Reading an antibody interface against a DUF971 protein

The starting design is an antibody Fv whose two chains sit across a DUF971 domain-containing protein from Alphaproteobacteria. Every structure and binding effect described here comes from computer prediction, not from the laboratory. Residues are numbered sequentially along each chain, not by an antibody scheme.

Target: MSSTYQSFRIEWQGIRIEIRWAPNWTNSSKYPVAHLELISDGRVKLPVTETGYRSHFTSREAVEEHGGPVAFAIAWLDHEAQSETWQCHVDQGKQLSLF

Starting design: VH: EVQLLESGGGLVQPGGSLRLSCAASGFIFDLYDMNWVRQAPGKGLEWVSSIKRMGGDTYYADSLKGRFTISRDNSKNTLYLQMNSLRAEDTAVYYCARQSLLRLSIWGQGTLVTVSS VL: QSVLTQPPSASGTPGQRVTISCTGTSSNVARLASVSWYQQLPGTAPKLLIYGNSKRASGVPNRFSGSKSGTSASLAISGLRSEDFADYYCGTKIAGSGIFVFGGGTRLEIK

In silico complex, binder last:
């Protein structure tokens, strides 16, 4: 049976992101596996991916307890954006945009 | 019921080795990054090590200086900590913890490691 | 060393409200984007109490609440009861790594 994905589109720090969410990626009855995908517009870098695509298998409950796939993804991105690597990436982008 | 059960603790002399195990049940082990956290008697929590869900990436507290190795066997739902060159300051209760994204959601009851001459 | 600072102790009387702070002290955690709180009752393992700054773990009473403002997170416990005597730890994952850090812990005394 193929998985059914919901799609959400957000803007995060000026980057458009598609969030794809399959709460029943498997039909396992006891421990359902869920799947979350983050896909940046133009495949630009995100704090959680160098390639603009991030796949994350997880329990459905973990994402739903967080308030759903959008809230979960934003919390994840906001947290990982604190890294020095990401801050340096953002600063370099600002310098380039002066040209 | 989600459970984590640590074993393998005990009394060991300085310079000795121990291997801790953590048996997981009640959830799909392969979906979760796993962690070891220790607590010396009367002290606070100290994170020790983590391993990514597929066993590729591992992380260690700087204080360990390569003496400990975390590993997992997903076919046995088991997390391991190999501890070598043990020192008195390694005396602690060692907890196994399941990671849900940014938090340690489930904890075992711990196993005591005592390093003493 | 520690990147999260907590007061070593707090106290209150039954029925009162108490607040425990957790402040980031390094560049990697100064903004505290996602803080979790752990309760450790005497002689027991820690358990997750609060995550994502303000979300309660399953089974946690709503008299426990969390919040964040800037570089500081807070755990608030209202309607204090004698069973709230415990050590409370804040914790966070270091961004860009698999490393976790904990605060030093706060011992809550109920008078």
């Amino acid at each position: 049976m193929s998985s059914t994905y919901q799609s959400f589109r957000i803007e995060w720090q000026g980057i458009r992101i598609e969030i794809r969410w399959a709460p029943n990626w498997t039909n396992s009855s006891k421990y359902p596996v869920a799947h979350l995908e983050l896909i940046s517009d133009g495949r630009v870098k995100l704090p959680v991916t160098e390639t603009g695509y991030r796949s994350h298998f997880t329990s459905r409950e973990a994402v739903e307890e967080h308030g759903g796939p959008v809230a979960f993804a934003i919390a994840w991105l906001d947290h990982e954006a604190q890294s020095e690597t990401w801050q340096c990436h953002v600063d370099q982008g600002k310098q380039l945009s002066l040209f | 019921e989600v459970q984590l059960l640590e074993s393998g603790g005990g009394l060991v002399q300085p310079g000795g080795s121990l291997r801790l195990s953590c048996a997981a049940s009640g959830f799909i082990f392969d979906l979760y990054d796993m962690n070891w956290v220790r607590q010396a008697p009367g002290k606070g929590l100290e994170w020790v090590s983590s391993i990514k869900r597929m066993g590729g990436d591992t992380y260690y507290a700087d204080s360990l200086k390569g003496r400990f190795t975390i590993s997992r066997d997903n076919s046995k739902n088991t997390l391991y900590l190999q501890m070598n060159s043990l020192r008195a300051e390694d005396t602690a209760v060692y907890y196994c913890a399941r990671q849900s994204l940014l938090r340690l959601s489930i904890w075992g009851q711990g196993t005591l490691v005592t390093v003493s001459s | 060393q520690s990147v999260l600072t907590q007061p070593p102790s707090a106290s209150g009387t039954p029925g009162q409200r108490v607040t425990i702070s957790c402040t980031g002290t390094s560049s990697n955690v100064a903004r505290l984007a996602s803080v979790s709180w752990y309760q450790q009752l005497p002689g027991t393992a820690p358990k997750l109490l609060i995550y994502g700054n303000s979300k309660r773990a399953s089974g946690v009473p709503n008299r426990f609440s969390g919040s964040k403002s800037g570089t500081s997170a807070s755990l608030a416990i209202s309607g204090l009861r004698s069973e709230d005597f415990a050590d409370y730890y804040c914790g966070t994952k270091i961004a860009g790594s698999g490393i976790f850090v904990f605060g030093g812990g706060t011992r809550l005394e109920i008078k």

Heavy-chain L31 rests against target V33, F57 and T58, and heavy-chain L101 against target F72 and W76, while heavy-chain R103 pairs with target E65. The light chain gathers around target H79, E80 and Q82, often bonding through its backbone. Each round tests a mutation against the baseline, the best design so far.

We begin with heavy-chain L31→E, which puts an acid in place of the leucine lying on target V33, F57 and T58. With this mutation, the binder is predicted to end up binding far worse. The variant cannot be placed reliably on the target, so its contacts are unknown. A likely cause is the cost of burying a charge against a largely nonpolar patch.

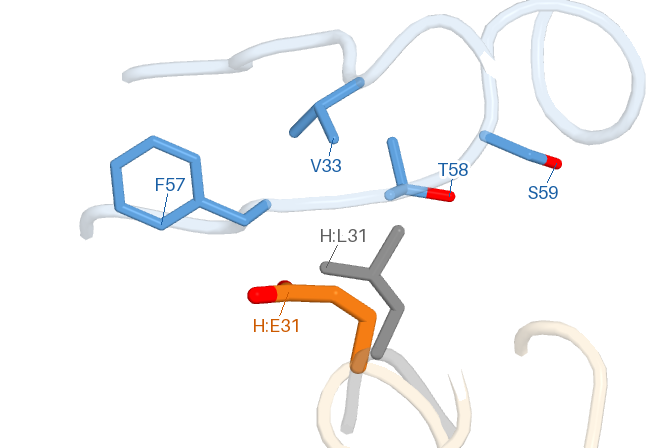
Heavy-chain L31→E, laid onto the earlier pose, with the old side chain gray, the new one orange and target V33, F57, T58 and S59 blue. The close-ups each come from a single predicted structure, whose polar contacts are dashed; only those that persist from model to model count as bonds in the text.

Light-chain R31→K exchanges one basic residue for another where the arginine only grazes target Q82 and Q87. Against the baseline, predicted binding is equivalent. The lysine still brushes Q82. Elsewhere, light-chain K55 meets target H66, and light-chain S34 loses its backbone hydrogen bond to target H79. The arginine probably offers little that lysine cannot.

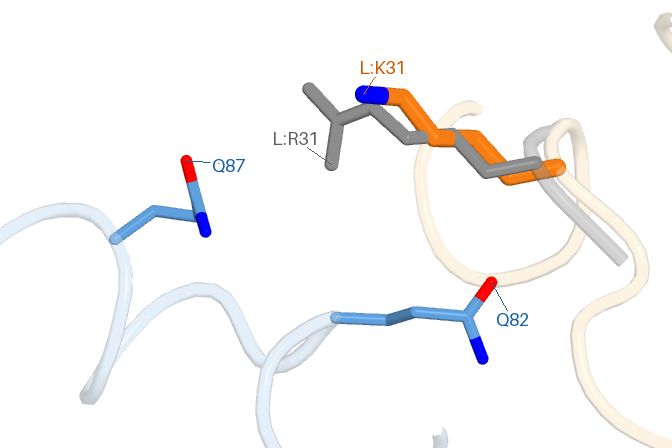
Light-chain R31→K beside target Q82 and Q87.

Next the binder is changed by heavy-chain R53→T, removing an arginine that hydrogen-bonds to the backbone of target F57. What follows for modelled binding is no net effect. Threonine makes no lasting contact, which suggests that the bond is dispensable, perhaps because water serves that backbone about as well.

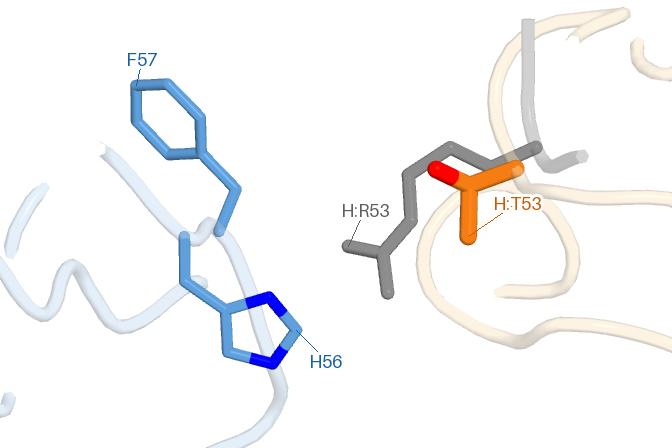
Heavy-chain R53→T with target H56 and F57.

Light-chain N28 skims target Q82 and E84. With light-chain N28→H, the design is expected to bind much like the baseline. Histidine finds no stable partner, although light-chain K55 again settles on target H66. The position appears peripheral.

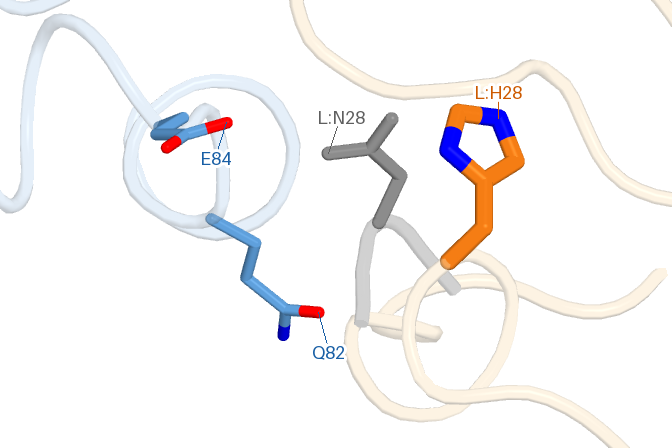
Light-chain N28→H near target Q82 and E84.

Heavy-chain L31→V shortens the side chain that covers target V33, F57 and T58. Compared with the baseline, it produces equivalent predicted binding. Valine keeps V33 and F57, and these also pick up contacts from heavy-chain I28 and R53, respectively. Set beside the glutamate result, this suggests that nonpolar character matters more here than exact length.

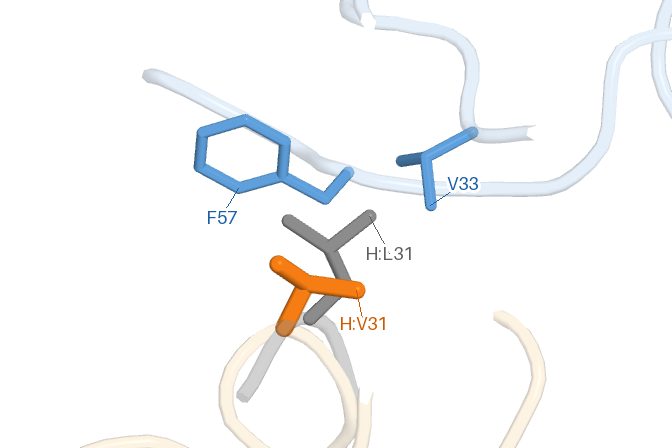
Heavy-chain L31→V with target V33 and F57, the old binder laid onto the new pose.

Light-chain N28→E returns to the asparagine at the fringe of target Q82 and E84. When it is introduced into the baseline, computed binding holds steady. Glutamate, like histidine, makes no persistent contact, so the target seems largely indifferent to this side chain.

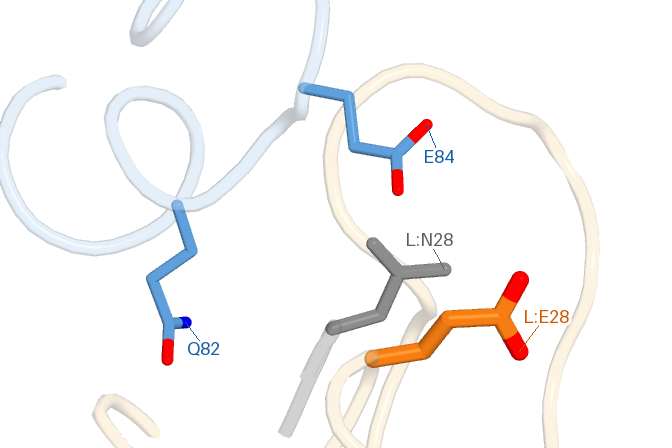
Light-chain N28→E near target Q82 and E84.

Light-chain G96 hydrogen-bonds through its backbone to target E80. With light-chain G96→V, the binder ends up binding worse in the prediction. Valine has no stable hold on the target. Light-chain S34 loses both its packing and its bond to target H79, and light-chain K93 trades its backbone bond to H79 for simple packing. A branched side chain probably shifts how the neighbouring loops sit.

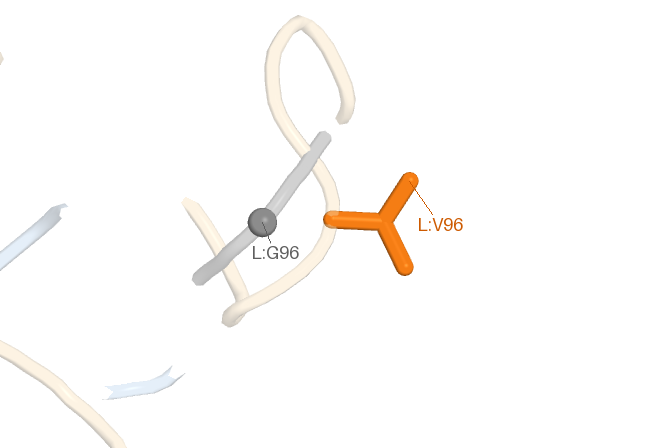
Light-chain G96→V, the old binder laid onto the new pose, with no target residue near enough to draw.

Heavy-chain K52→D reverses the charge of a residue that has no regular contact with the target. Against the baseline, predicted binding is stronger, and the mutation is carried forward. Aspartate has no regular contact either, so contacts do not explain the gain. Altered loop shape or longer-range electrostatics are possibilities only.

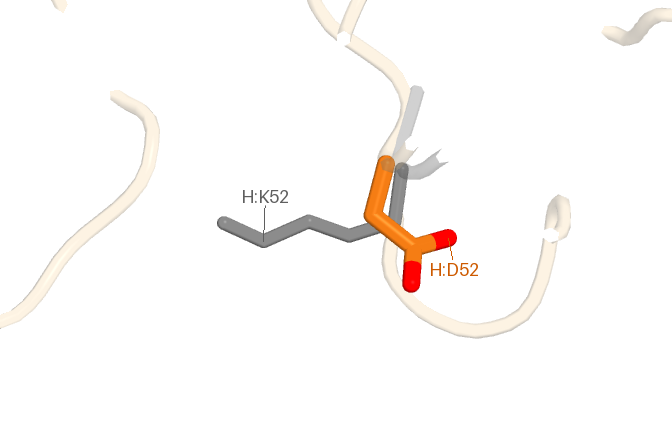
Heavy-chain K52→D, with no target residue near enough to draw.

The new baseline is changed by heavy-chain D52→E, lengthening an acid that stands clear of the target. No net effect on predicted binding follows, and D52 stays. Glutamate also stands clear. Since either acid serves, losing the lysine or gaining a negative charge may matter more than side-chain reach.

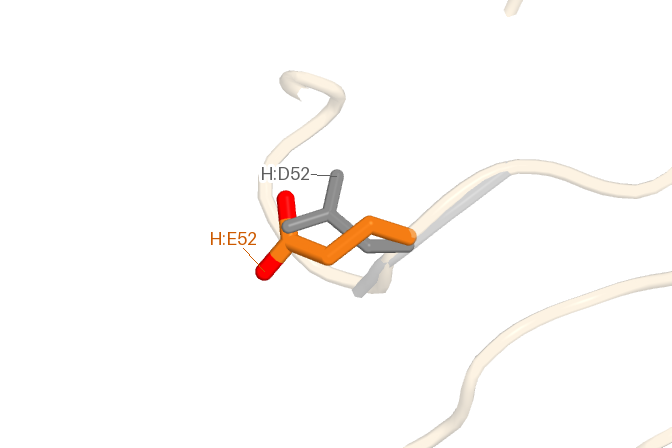
Heavy-chain D52→E, with no target residue in drawing range.

Light-chain A33 now lies against target H79 and Q82. With light-chain A33→G, the design is expected to bind about as tightly as the baseline. Glycine only brushes the same residues, so the alanine methyl group apparently contributes little.

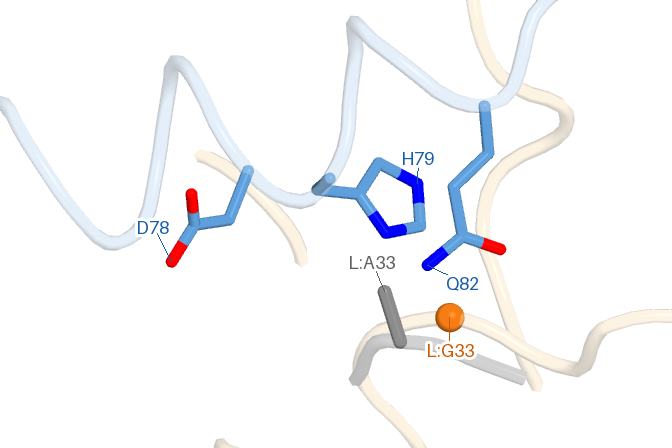
Light-chain A33→G with target D78, H79 and Q82.

Light-chain G96→V is now tried with heavy-chain D52 present, again replacing the glycine bonded to target E80. Compared with the baseline, it produces far looser modelled binding. Valine touches target S83, but the E80 bond is gone, and light-chain A33 and S34 both lose their hold on target H79. The damage again seems to spread beyond the mutated residue.

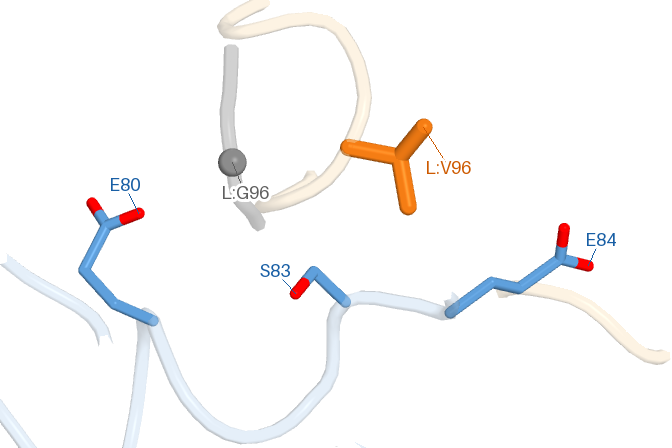
Light-chain G96→V with target E80, S83 and E84.

Light-chain G96→K puts a long, flexible side chain at the same E80-bonding position. When it enters the baseline, predicted binding declines. Lysine keeps the backbone bond to target E80, hydrogen-bonds to the backbone of target P47 and leans on target S83. Light-chain Y51 gains contact with target H66, but light-chain A95 loses target H79. Every replacement tried for this glycine disturbs a neighbour's contact with H79, so glycine may allow a fit that extra contacts cannot replace.

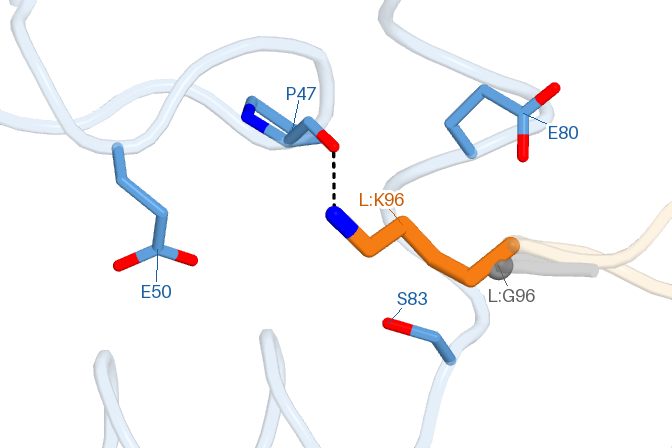
Light-chain G96→K with target P47, E50, E80 and S83.

The binder is next changed by heavy-chain D30→F, at an aspartate with no settled target contact. What follows is a predicted enhancement of binding, and F30 joins the baseline. The ring lies on target V33, while heavy-chain I28 gains packing with target P32 and heavy-chain Y32 with target S59. Phenylalanine plausibly extends the nonpolar surface already covered by heavy-chain L31.

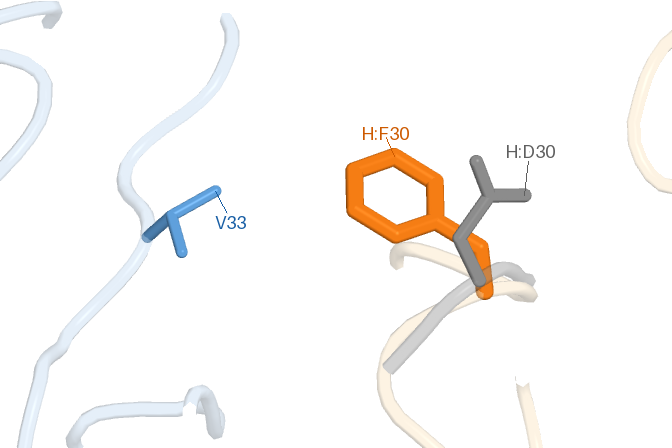
Heavy-chain D30→F beside target V33.

Heavy-chain R103 forms a salt bridge with target E65 and a hydrogen bond with target H66. With heavy-chain R103→H, the design is predicted to bind more tightly, and the mutation is kept. Histidine hydrogen-bonds to E65, heavy-chain S100 now does too, and light-chain Y51 packs against that same glutamate. The shorter side chain may let its neighbours close around E65, outweighing the lost salt bridge.

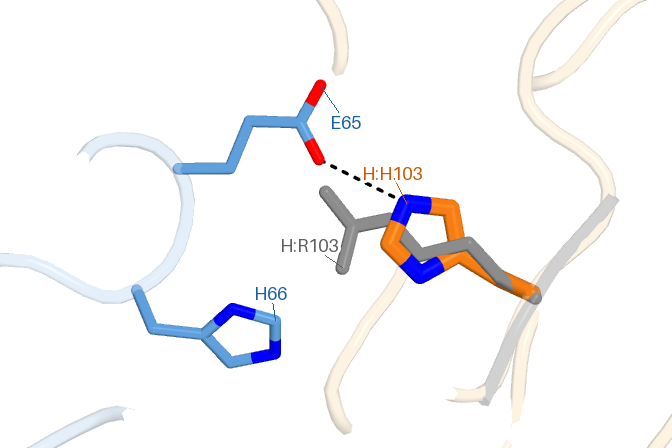
Heavy-chain R103→H with target E65 and H66.

Light-chain K55→S trims a lysine that rests on target H66. Compared with the baseline, it produces equivalent computed binding. Serine makes no lasting contact, and heavy-chain H103 loses its bond to target E65. Neither interaction looks essential, which cautions against crediting the previous gain to that bond alone.

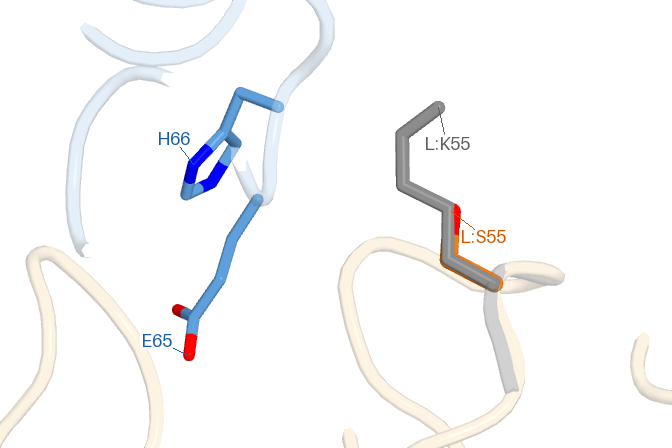
Light-chain K55→S with target E65 and H66.

Heavy-chain I28→G removes the side chain lying on target Y31 and P32. When it is introduced, predicted binding holds steady. Glycine merely grazes Y31, but the backbone of heavy-chain F27 now bonds to that tyrosine, and heavy-chain R53 packs against target F57. These adjustments may offset the loss.

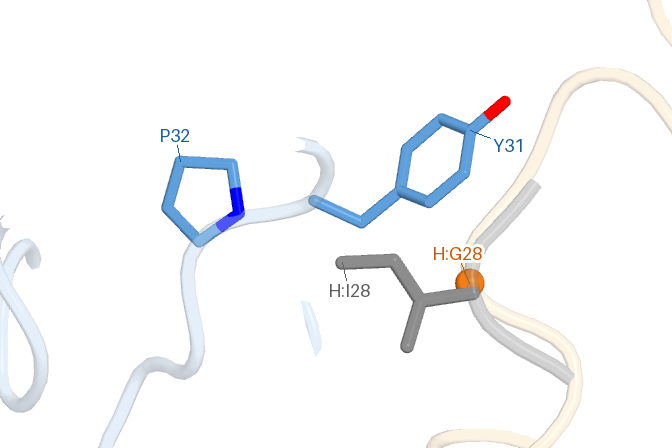
Heavy-chain I28→G with target Y31 and P32.

Light-chain S54→T adds a methyl group to a residue with no consistent target contact. In the model, the binder ends up binding about as well as before. Threonine also stays off the target, which probably explains why little changes.

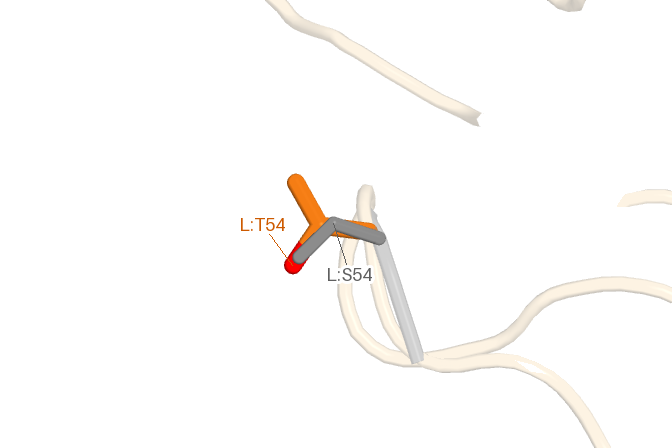
Light-chain S54→T, with no target residue near enough to draw.

The best design carries heavy-chain K52→D, D30→F and R103→H, with the light chain unchanged. It is predicted to bind far better than the start, and its interface is modelled with confidence.

Final design: VH: EVQLLESGGGLVQPGGSLRLSCAASGFIFFLYDMNWVRQAPGKGLEWVSSIDRMGGDTYYADSLKGRFTISRDNSKNTLYLQMNSLRAEDTAVYYCARQSLLHLSIWGQGTLVTVSS VL: QSVLTQPPSASGTPGQRVTISCTGTSSNVARLASVSWYQQLPGTAPKLLIYGNSKRASGVPNRFSGSKSGTSASLAISGLRSEDFADYYCGTKIAGSGIFVFGGGTRLEIK

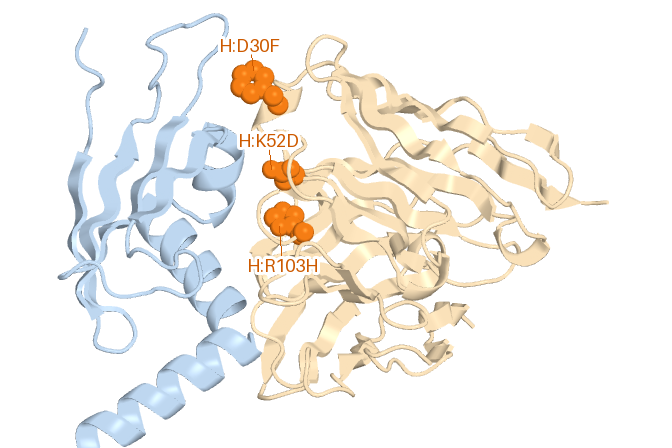
The whole final complex, with the target pale blue, the binder pale orange and the side chains that differ from the start as orange spheres.

Against this target, the predictions favor nonpolar cover for the patch around target V33 and F57, with phenylalanine at heavy-chain 30 and leucine or valine at heavy-chain 31. Around target E65 they favor histidine over arginine at heavy-chain 103, accompanied by heavy-chain S100 and light-chain Y51. They also prefer an acid to lysine at heavy-chain 52, for reasons the contacts do not show.

Heavy-chain L101 covers target H66, F72 and W76, heavy-chain L102 meets target H79, and salt bridges join heavy-chain R98 to target E61 and light-chain K93 to target E80. These positions are never mutated, so their importance is inferred from the structure alone. Heavy-chain 28 and 53 and light-chain 28, 31, 33, 54 and 55 accept the changes tried without predicted gain.

Above all, the predictions favor keeping glycine at light-chain 96, preserving the light chain's fit around target H79 and E80. They argue against a bulky side chain there, even one that adds contacts, and against an acid at heavy-chain 31.